Biochemist: The target is a CXXX repeat peptide modification system protein from Eubacteriales, possibly just one domain. Our nanobody faces a site made of helices, strands and loops.

The target sequence is MMNHIKVGKVTVAEKNFMLPIYNRRASLEELILTVSEKVHPDLYGKINNDLASTRIEYDNWWQKMQQKYSWKVNQNGYWIMDFNTCEVMLNEECEQANV

The starting nanobody is QVQLVESGGGLVRTGGSLRLSCAASGSTSGIQFFKWYRQAPGLQREWIATIGFSGPNYYASSVEGRFTGSRENEETVYLYLNNLEPEDTAVYYCEVFVPTIGRRYWGQGTQVTVSS

The two are predicted to dock like this:
């Protein structure tokens, strides 16, 4: 039961620019969950700062793509990109049942 | 987790304008859209706008042409309410879906009252 609607594509160069940003953001998000600010304040602060700057790069990329391509949006969707095909899909928001 | 705080509501005359804001904090990574809803007394909550980074935005037909959303930065969004009518009287809520968590978060709402 796939709720993906293809809305467009980006170029390979655009995808290649985003790929390291996407991976860095995901890695830092996982890492920060494993570090206590009370126990390791310097490490936590460094990870948090790196994550903040990486999130800015992530959002800027999506903003540039949205400005260039003007993809569709709906009430219940968000954009995802397939890094293999460079396709952008509108995925349905599904709240997870478990906490 | 994400916390959303709406502000900017108030009392205005018919034909007036307001600017609502929504500030997000916490684990906000991956949020692409801020959504605006409203709930008038005795009615169900109504979706009215979906606001992206810089456009395109999507609006309910009841507000299209009168309401305009914009994103101030990664964590703050505005909704400009123009040519307000008494029917626009409601509590206005912002909402986000965070795909990395798979959860939806709501603000506490801000009251808009439009007098005749």
């Amino acid at each position: 039961m796939m709720n993906h609607i293809k809305v467009g594509k980006v170029t390979v160069a655009e995808k290649n620019f985003m790929l390291p940003i996407y991976n860095r953001r995901a890695s830092l998000e996982e890492l920060i969950l494993t570090v206590s600010e009370k126990v390791h304040p310097d490490l936590y602060g460094k990870i948090n700062n790196d994550l903040a700057s990486t999130r800015i790069e992530y959002d800027n990329w999506w903003q540039k793509m949205q400005q260039k391509y003007s993809w569709k949006v709906n009430q219940n969707g968000y954009w995802i990109m397939d890094f293999n095909t460079c396709e952008v899909m509108l995925n349905e928001e599904c709240e997870q049942a478990n906490v | 987790q994400v916390q959303l705080v709406e502000s900017g509501g108030g009392l205005v005359r018919t034909g007036g304008s307001l600017r609502l804001s929504c500030a997000a904090s916490g684990s906000t990574s991956g949020i692409q859209f801020f959504k605006w809803y409203r709930q008038a007394p005795g009615l169900q909550r109504e979706w009215i706008a979906t606001i992206g980074f810089s456009g395109p935005n999507y609006y309910a037909s009841s507000v299209e042409g009168r309401f305009t959303g914009s994103r101030e930065n990664e964590e703050t969004v505005y909704l400009y309410l123009n040519n307000l009518e008494p029917e626009d009287t409601a509590v206005y809520y912002c909402e986000v879906f965070v795909p990395t968590i798979g959860r939806r978060y709501w603000g506490q709402g801000t009251q808009v009252t439009v007098s005749s």

Structural biologist: All structures and outcomes here are predictions, untested by experiment. Numbering is sequential along each chain, not by an antibody scheme. Substitutions are always in the binder, and each trial is compared with the parent, the best design so far.

Biochemist: How does the first trial compare: valine in place of Phe53, leucine in place of Pro99 and arginine in place of Gly102?

Structural biologist: It probably underperforms the parent. CDR2's Phe53 lies against target Asp59, Trp62 and Gln63, which valine may be too short to cover. The variant has no reliable pose, so that is only inference.

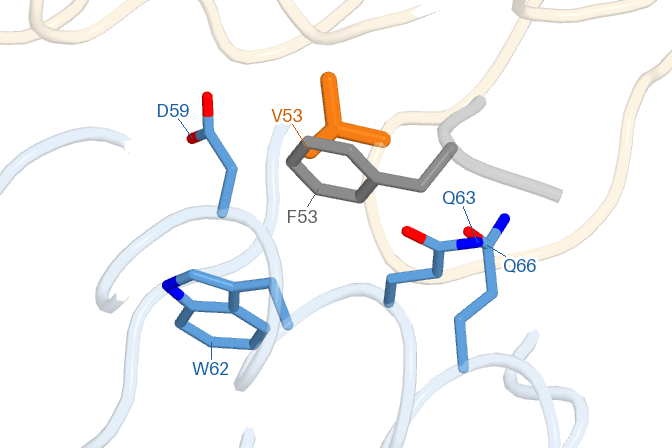
Valine in place of Phe53, overlaid on the parent's pose near target Asp59 and Trp62, with the old side chain gray, the new orange and target residues blue. Each close-up shows one of several predicted models, with close polar atoms joined by dashes; the description keeps to bonds found in a majority of the models.

Biochemist: Your verdict on lysine in place of Gln32, tyrosine in place of Phe53, isoleucine in place of Ser54 and asparagine in place of Phe97?

Structural biologist: Unfavourable; predicted binding falls. The new pose is uncertain, but isoleucine cannot reproduce Ser54's hydrogen bond to target Gln67, and asparagine offers no ring to target Tyr78.

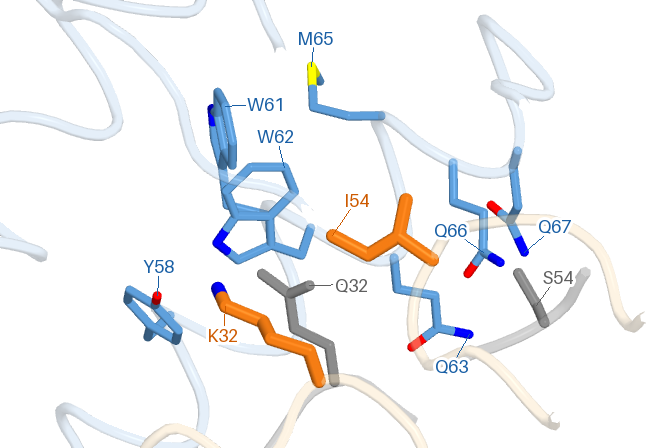
Lysine in place of Gln32 and isoleucine in place of Ser54, overlaid near target Trp62, Gln63 and Gln67.

Biochemist: True or false: binding weakens with alanine in place of Ser27, methionine in place of both Phe33 and Gly52, and arginine in place of Ser54.

Structural biologist: True, as modelled. Phe33 in CDR1 rests on target Val73, Tyr78 and Trp79. Flexible methionine may fit them less well, though no dependable pose shows it.

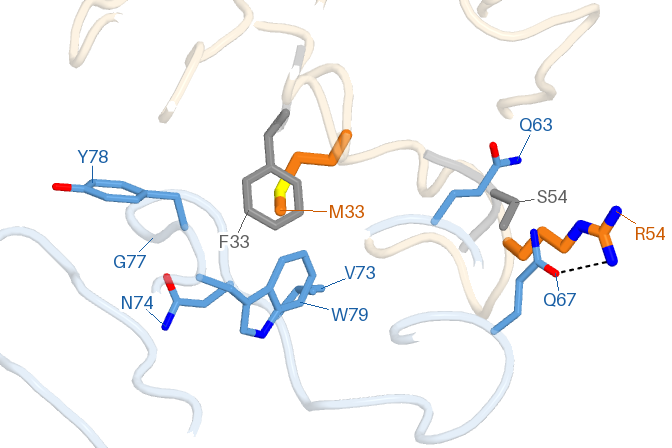
Methionine in place of Phe33 and arginine in place of Ser54, near target Gln67, Tyr78 and Trp79.

Biochemist: Does isoleucine in place of Phe33, with tyrosine in place of Pro99 and glutamine in place of Arg104, reduce binding?

Structural biologist: Yes, it is predicted to. Placement is uncertain, but neutral glutamine cannot keep the salt bridge from CDR3's Arg104 to target Glu93.

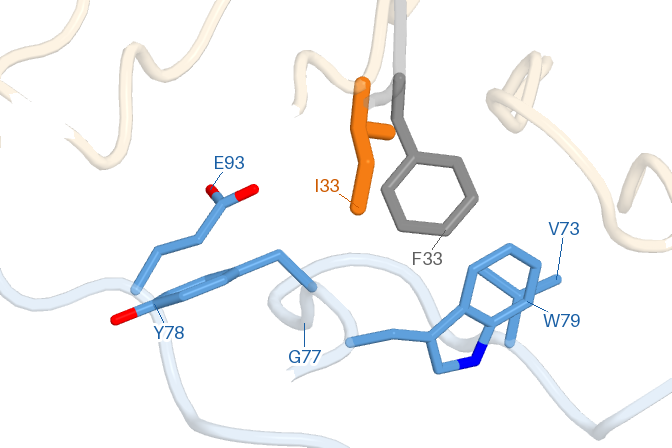
Isoleucine in place of Phe33, overlaid near target Val73, Tyr78 and Trp79.

Biochemist: Is threonine in place of Ser29 likely to hurt, alongside asparagine in place of both Ser54 and Gly55, and valine in place of Phe97?

Structural biologist: Yes, the set likely hurts. Ser29 hydrogen-bonds to target Arg25 and Glu29, and Gly55's backbone to target Gln66. Larger side chains might disturb these, but the new contacts are unresolved.

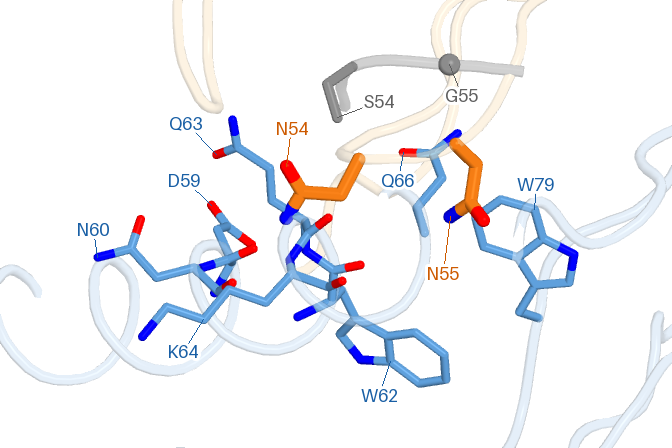
Asparagine in place of both Ser54 and Gly55, overlaid near target Gln63 and Gln66.

Biochemist: Evaluate leucine in place of Phe33, threonine in place of Ser54 and tyrosine in place of Arg104.

Structural biologist: That probably trails the parent, with no settled pose. Every replacement of Phe33 so far removes its ring and loses, though always alongside other substitutions.

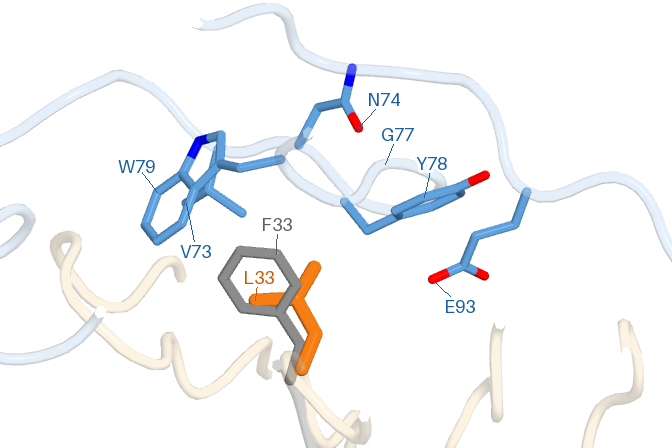
Leucine in place of Phe33, overlaid near target Val73, Tyr78 and Trp79.

Biochemist: What verdict for arginine in place of Ser29 and glutamine in place of Arg104?

Structural biologist: Unfavourable; expected binding drops. The pose is unclear, but the salt bridge to target Glu93 cannot survive, and the new arginine might be repelled by target Arg25 and Arg55.

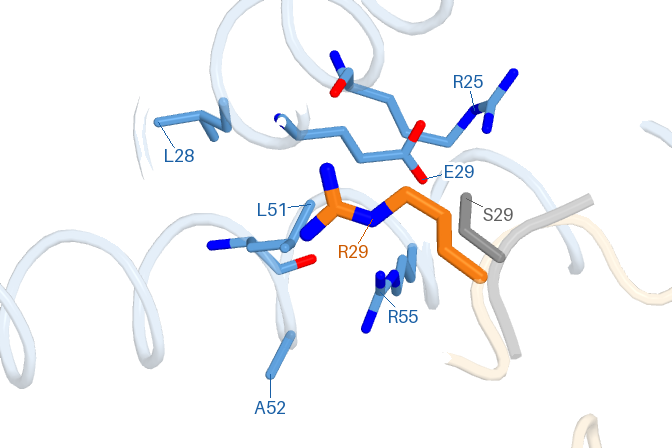
Arginine in place of Ser29, overlaid near target Arg25, Glu29 and Arg55.

Biochemist: True or false: methionine in place of Gln32 and tyrosine in place of Pro99 weaken binding.

Structural biologist: True, in the prediction. Both original residues touch target Tyr78, and Gln32 hydrogen-bonds to the target's Trp79 backbone. Methionine lacks that amide and tyrosine may crowd the spot, but no firm pose confirms either.

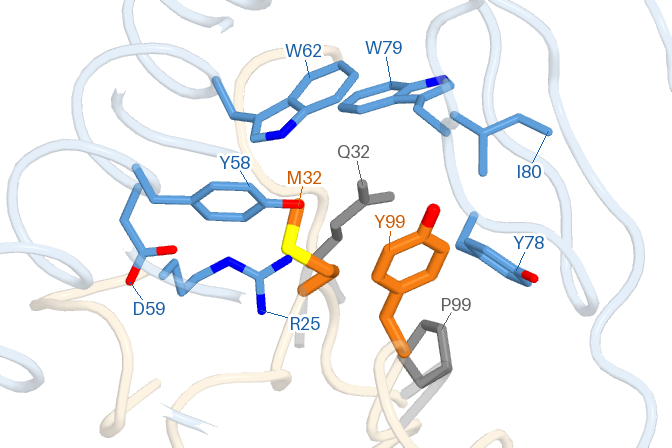
Methionine in place of Gln32 and tyrosine in place of Pro99, overlaid near target Tyr78 and Trp79.

Biochemist: Is binding reduced by tryptophan in place of Ser29, glutamine in place of Gly55, alanine in place of Pro99 and leucine in place of Gly102?

Structural biologist: No, predicted binding rises greatly, and this becomes the parent. The pose shifts. Gln55 keeps glycine's backbone bond while its side chain lies along target Val73, Gly77, Tyr78 and Trp79, hydrogen-bonding to the target backbone at Asn74 and Gly77. Leu102 trades a backbone bond with target Gln96 for contact with target Met2, Ala99 stays on target Tyr78, and Trp29 has no lasting partner. The binder's Lys35 and Thr50 gain hydrogen bonds, while its Gln32 leaves target Trp79. Gln55 is a plausible driver, but is not isolated.

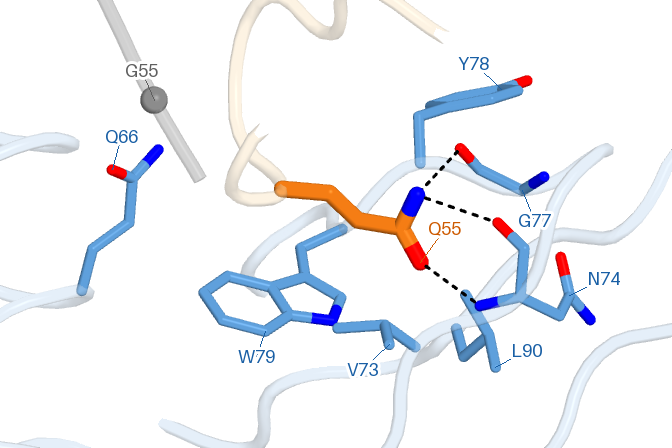
Glutamine in place of Gly55, with the old binder laid onto the new pose, near target Val73, Asn74, Gly77 and Trp79.

Biochemist: Would threonine in place of each of Gln32, Phe97 and Ala99, plus tryptophan in place of Tyr58, hurt?

Structural biologist: Yes, probably severely. All three threonines replace residues touching target Tyr78, and Phe97 also covers target Met2 and Glu93. Losing that ring could be costly, though the variant cannot be placed reliably.

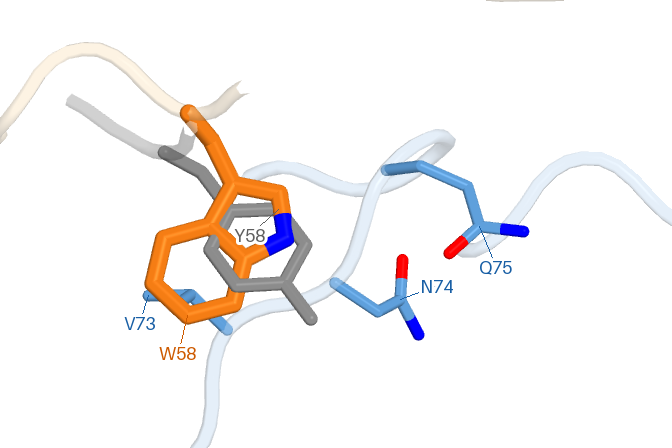
Tryptophan in place of Tyr58, near target Val73, Asn74 and Gln75.

Biochemist: How do tyrosine in place of Phe53 and threonine in place of Arg104 compare?

Structural biologist: They probably fall far below the parent, with no trustworthy pose. Phe53 now only grazes the target, so suspicion falls on losing Arg104's salt bridge to target Glu93.

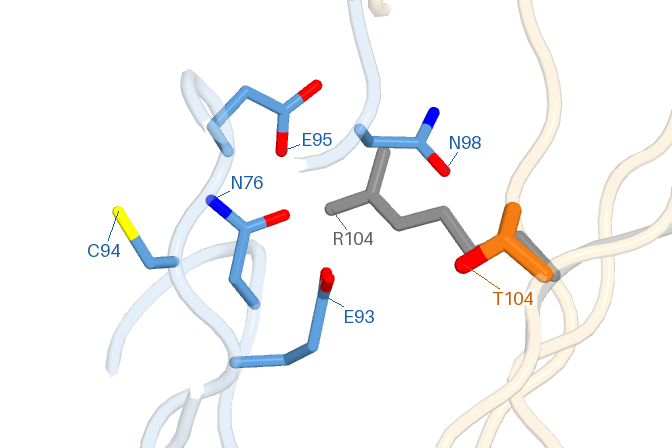
Threonine in place of Arg104, overlaid near target Asn76 and Glu93.

Biochemist: Your verdict on methionine in place of Gln55, leucine in place of Tyr58 and arginine in place of Leu102?

Structural biologist: Favourable; predicted binding rises, giving a new parent. Met55 keeps glutamine's packing without its side-chain hydrogen bonds. Leu58 holds target Val73 and Asn74 but releases Gln75. Arg102 touches target Met1 and Met2 and takes over the Glu93 salt bridge from the binder's Arg104. Which change pays is unclear.

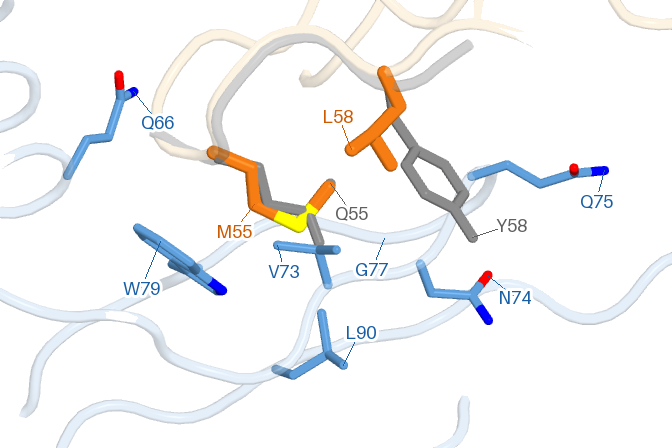
Methionine in place of Gln55 and leucine in place of Tyr58, near target Val73, Asn74 and Trp79.

Biochemist: True or false: threonine in place of Ser54 and glutamine in place of Met55 weaken binding.

Structural biologist: False; modelled binding strengthens, and this is now the parent. Thr54 keeps serine's contacts in the shifted pose, against target Trp62 and Trp79, with a hydrogen bond to the latter's backbone. Gln55 restores the bonds to the target's Asn74 and Gly77 backbone, which may explain the gain. Arg102 loses its salt bridge, so that pairing seems dispensable here.

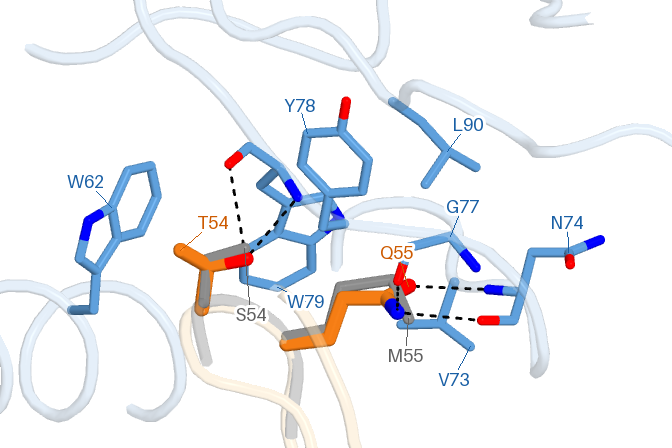
Threonine in place of Ser54 and glutamine in place of Met55, near target Trp62, Asn74, Gly77 and Trp79.

Biochemist: Do asparagine in place of Trp29, methionine in place of Thr54, tryptophan in place of Arg102 and serine in place of Arg104 reduce binding?

Structural biologist: Yes, sharply, by prediction. Met54, lacking a hydroxyl, loses the bond to the target's Trp79 backbone, and Ser104 drops arginine's hydrogen bond to target Asn76. Asn29 only brushes target Glu29, where tryptophan rests in this parent, while Trp102 still meets target Met2. The lost hydrogen bonds are plausible causes.

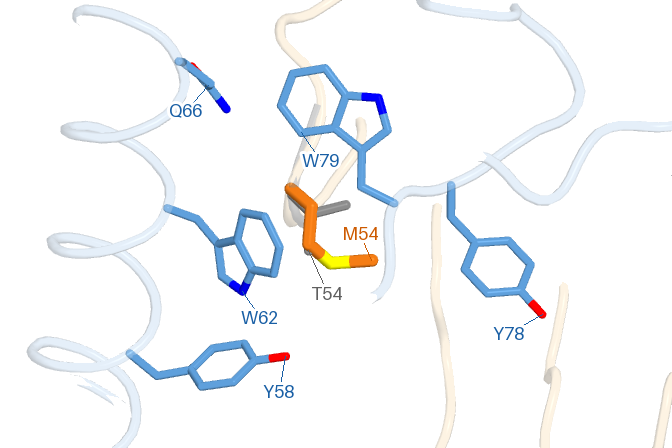
Methionine in place of Thr54, near target Trp62, Tyr78 and Trp79.

Biochemist: Is there likely harm in glutamate in place of Gln32, arginine in place of Phe33, serine in place of Thr54 and glycine in place of Arg102?

Structural biologist: Yes, binding likely suffers. Glu32 and Ser54 keep their predecessors' contacts. Arg33 gains a salt bridge to target Glu93 but abandons phenylalanine's packing on target Asn76 and Gly77. Gly102 lets go of target Met2, and the binder's Glu95 nears target Glu93. Lost packing and repulsion may outweigh the new bridge.

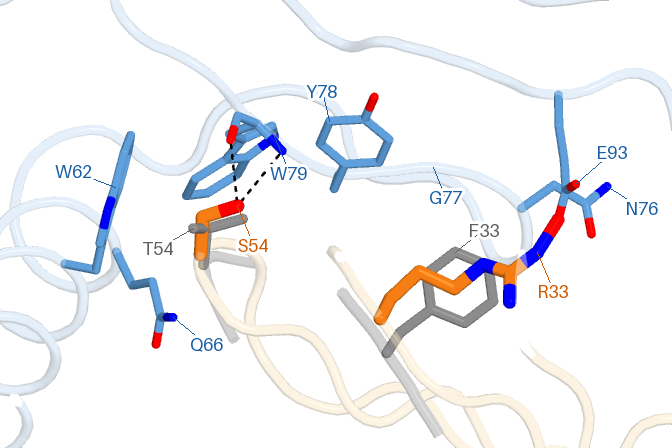
Arginine in place of Phe33 and serine in place of Thr54, near target Asn76, Trp79 and Glu93.

Biochemist: Evaluate phenylalanine in place of Trp29, glutamate in place of Gln32 and proline in place of Gln55.

Structural biologist: That probably does far worse than the parent. No credible pose emerges, but proline cannot make Gln55's side-chain hydrogen bonds and may distort CDR2.

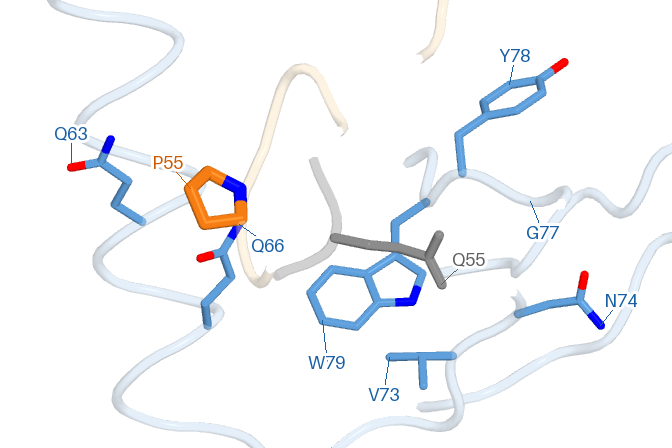
Proline in place of Gln55, overlaid near target Gln66, Asn74 and Gly77.

Biochemist: What verdict for tyrosine in place of each of Phe33, Leu58 and Phe97?

Structural biologist: Unfavourable; computed binding declines. Tyr33 adds a hydrogen bond to the target's Asn76 backbone, Tyr58 regains target Gln75, and Tyr97 keeps phenylalanine's partners. These contacts don't explain the loss.

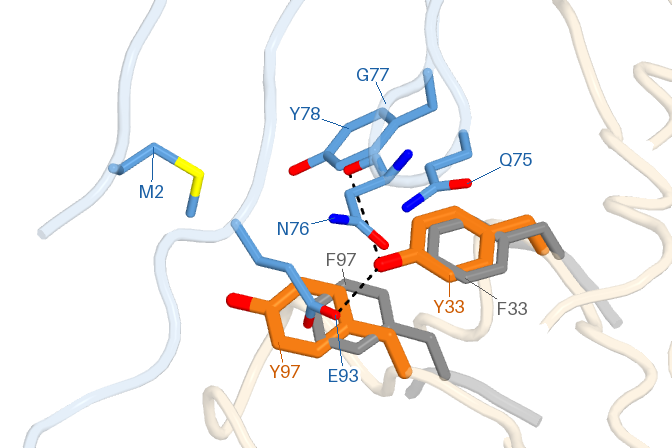
Tyrosine in place of both Phe33 and Phe97, near target Met2, Asn76, Tyr78 and Glu93.

Biochemist: Which design is best overall?

Structural biologist: The current parent, carrying Trp29, Thr54, Gln55, Leu58, Ala99 and Arg102. It is predicted to bind far better than the start, with a confidently modelled interface.

Its sequence is QVQLVESGGGLVRTGGSLRLSCAASGSTWGIQFFKWYRQAPGLQREWIATIGFTQPNLYASSVEGRFTGSRENEETVYLYLNNLEPEDTAVYYCEVFVATIRRRYWGQGTQVTVSS

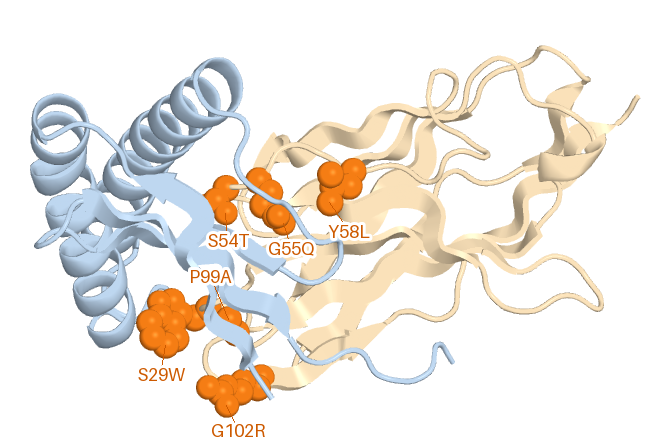
The final complex, target pale blue and binder pale orange, with side chains that differ from the start as orange spheres.

Biochemist: So what does this target want?

Structural biologist: The predictions favour a binder that grips the target from Val73 to Trp79, combining packing with hydrogen bonds to its backbone. In CDR2, that means a small hydroxyl side chain at 54, glutamine at 55 and leucine at 58. They also favour phenylalanine at 33 and 97, small alanine at 99 against target Tyr78, a long side chain at 102 reaching target Met2, and arginine at 104, finally bonded to target Asn76.

They disfavour proline at 55, removing the rings at 33 or 97, and replacing Arg104, and an extra salt bridge or hydroxyl guarantees nothing. Since every trial combines substitutions, each single-position preference remains an inference.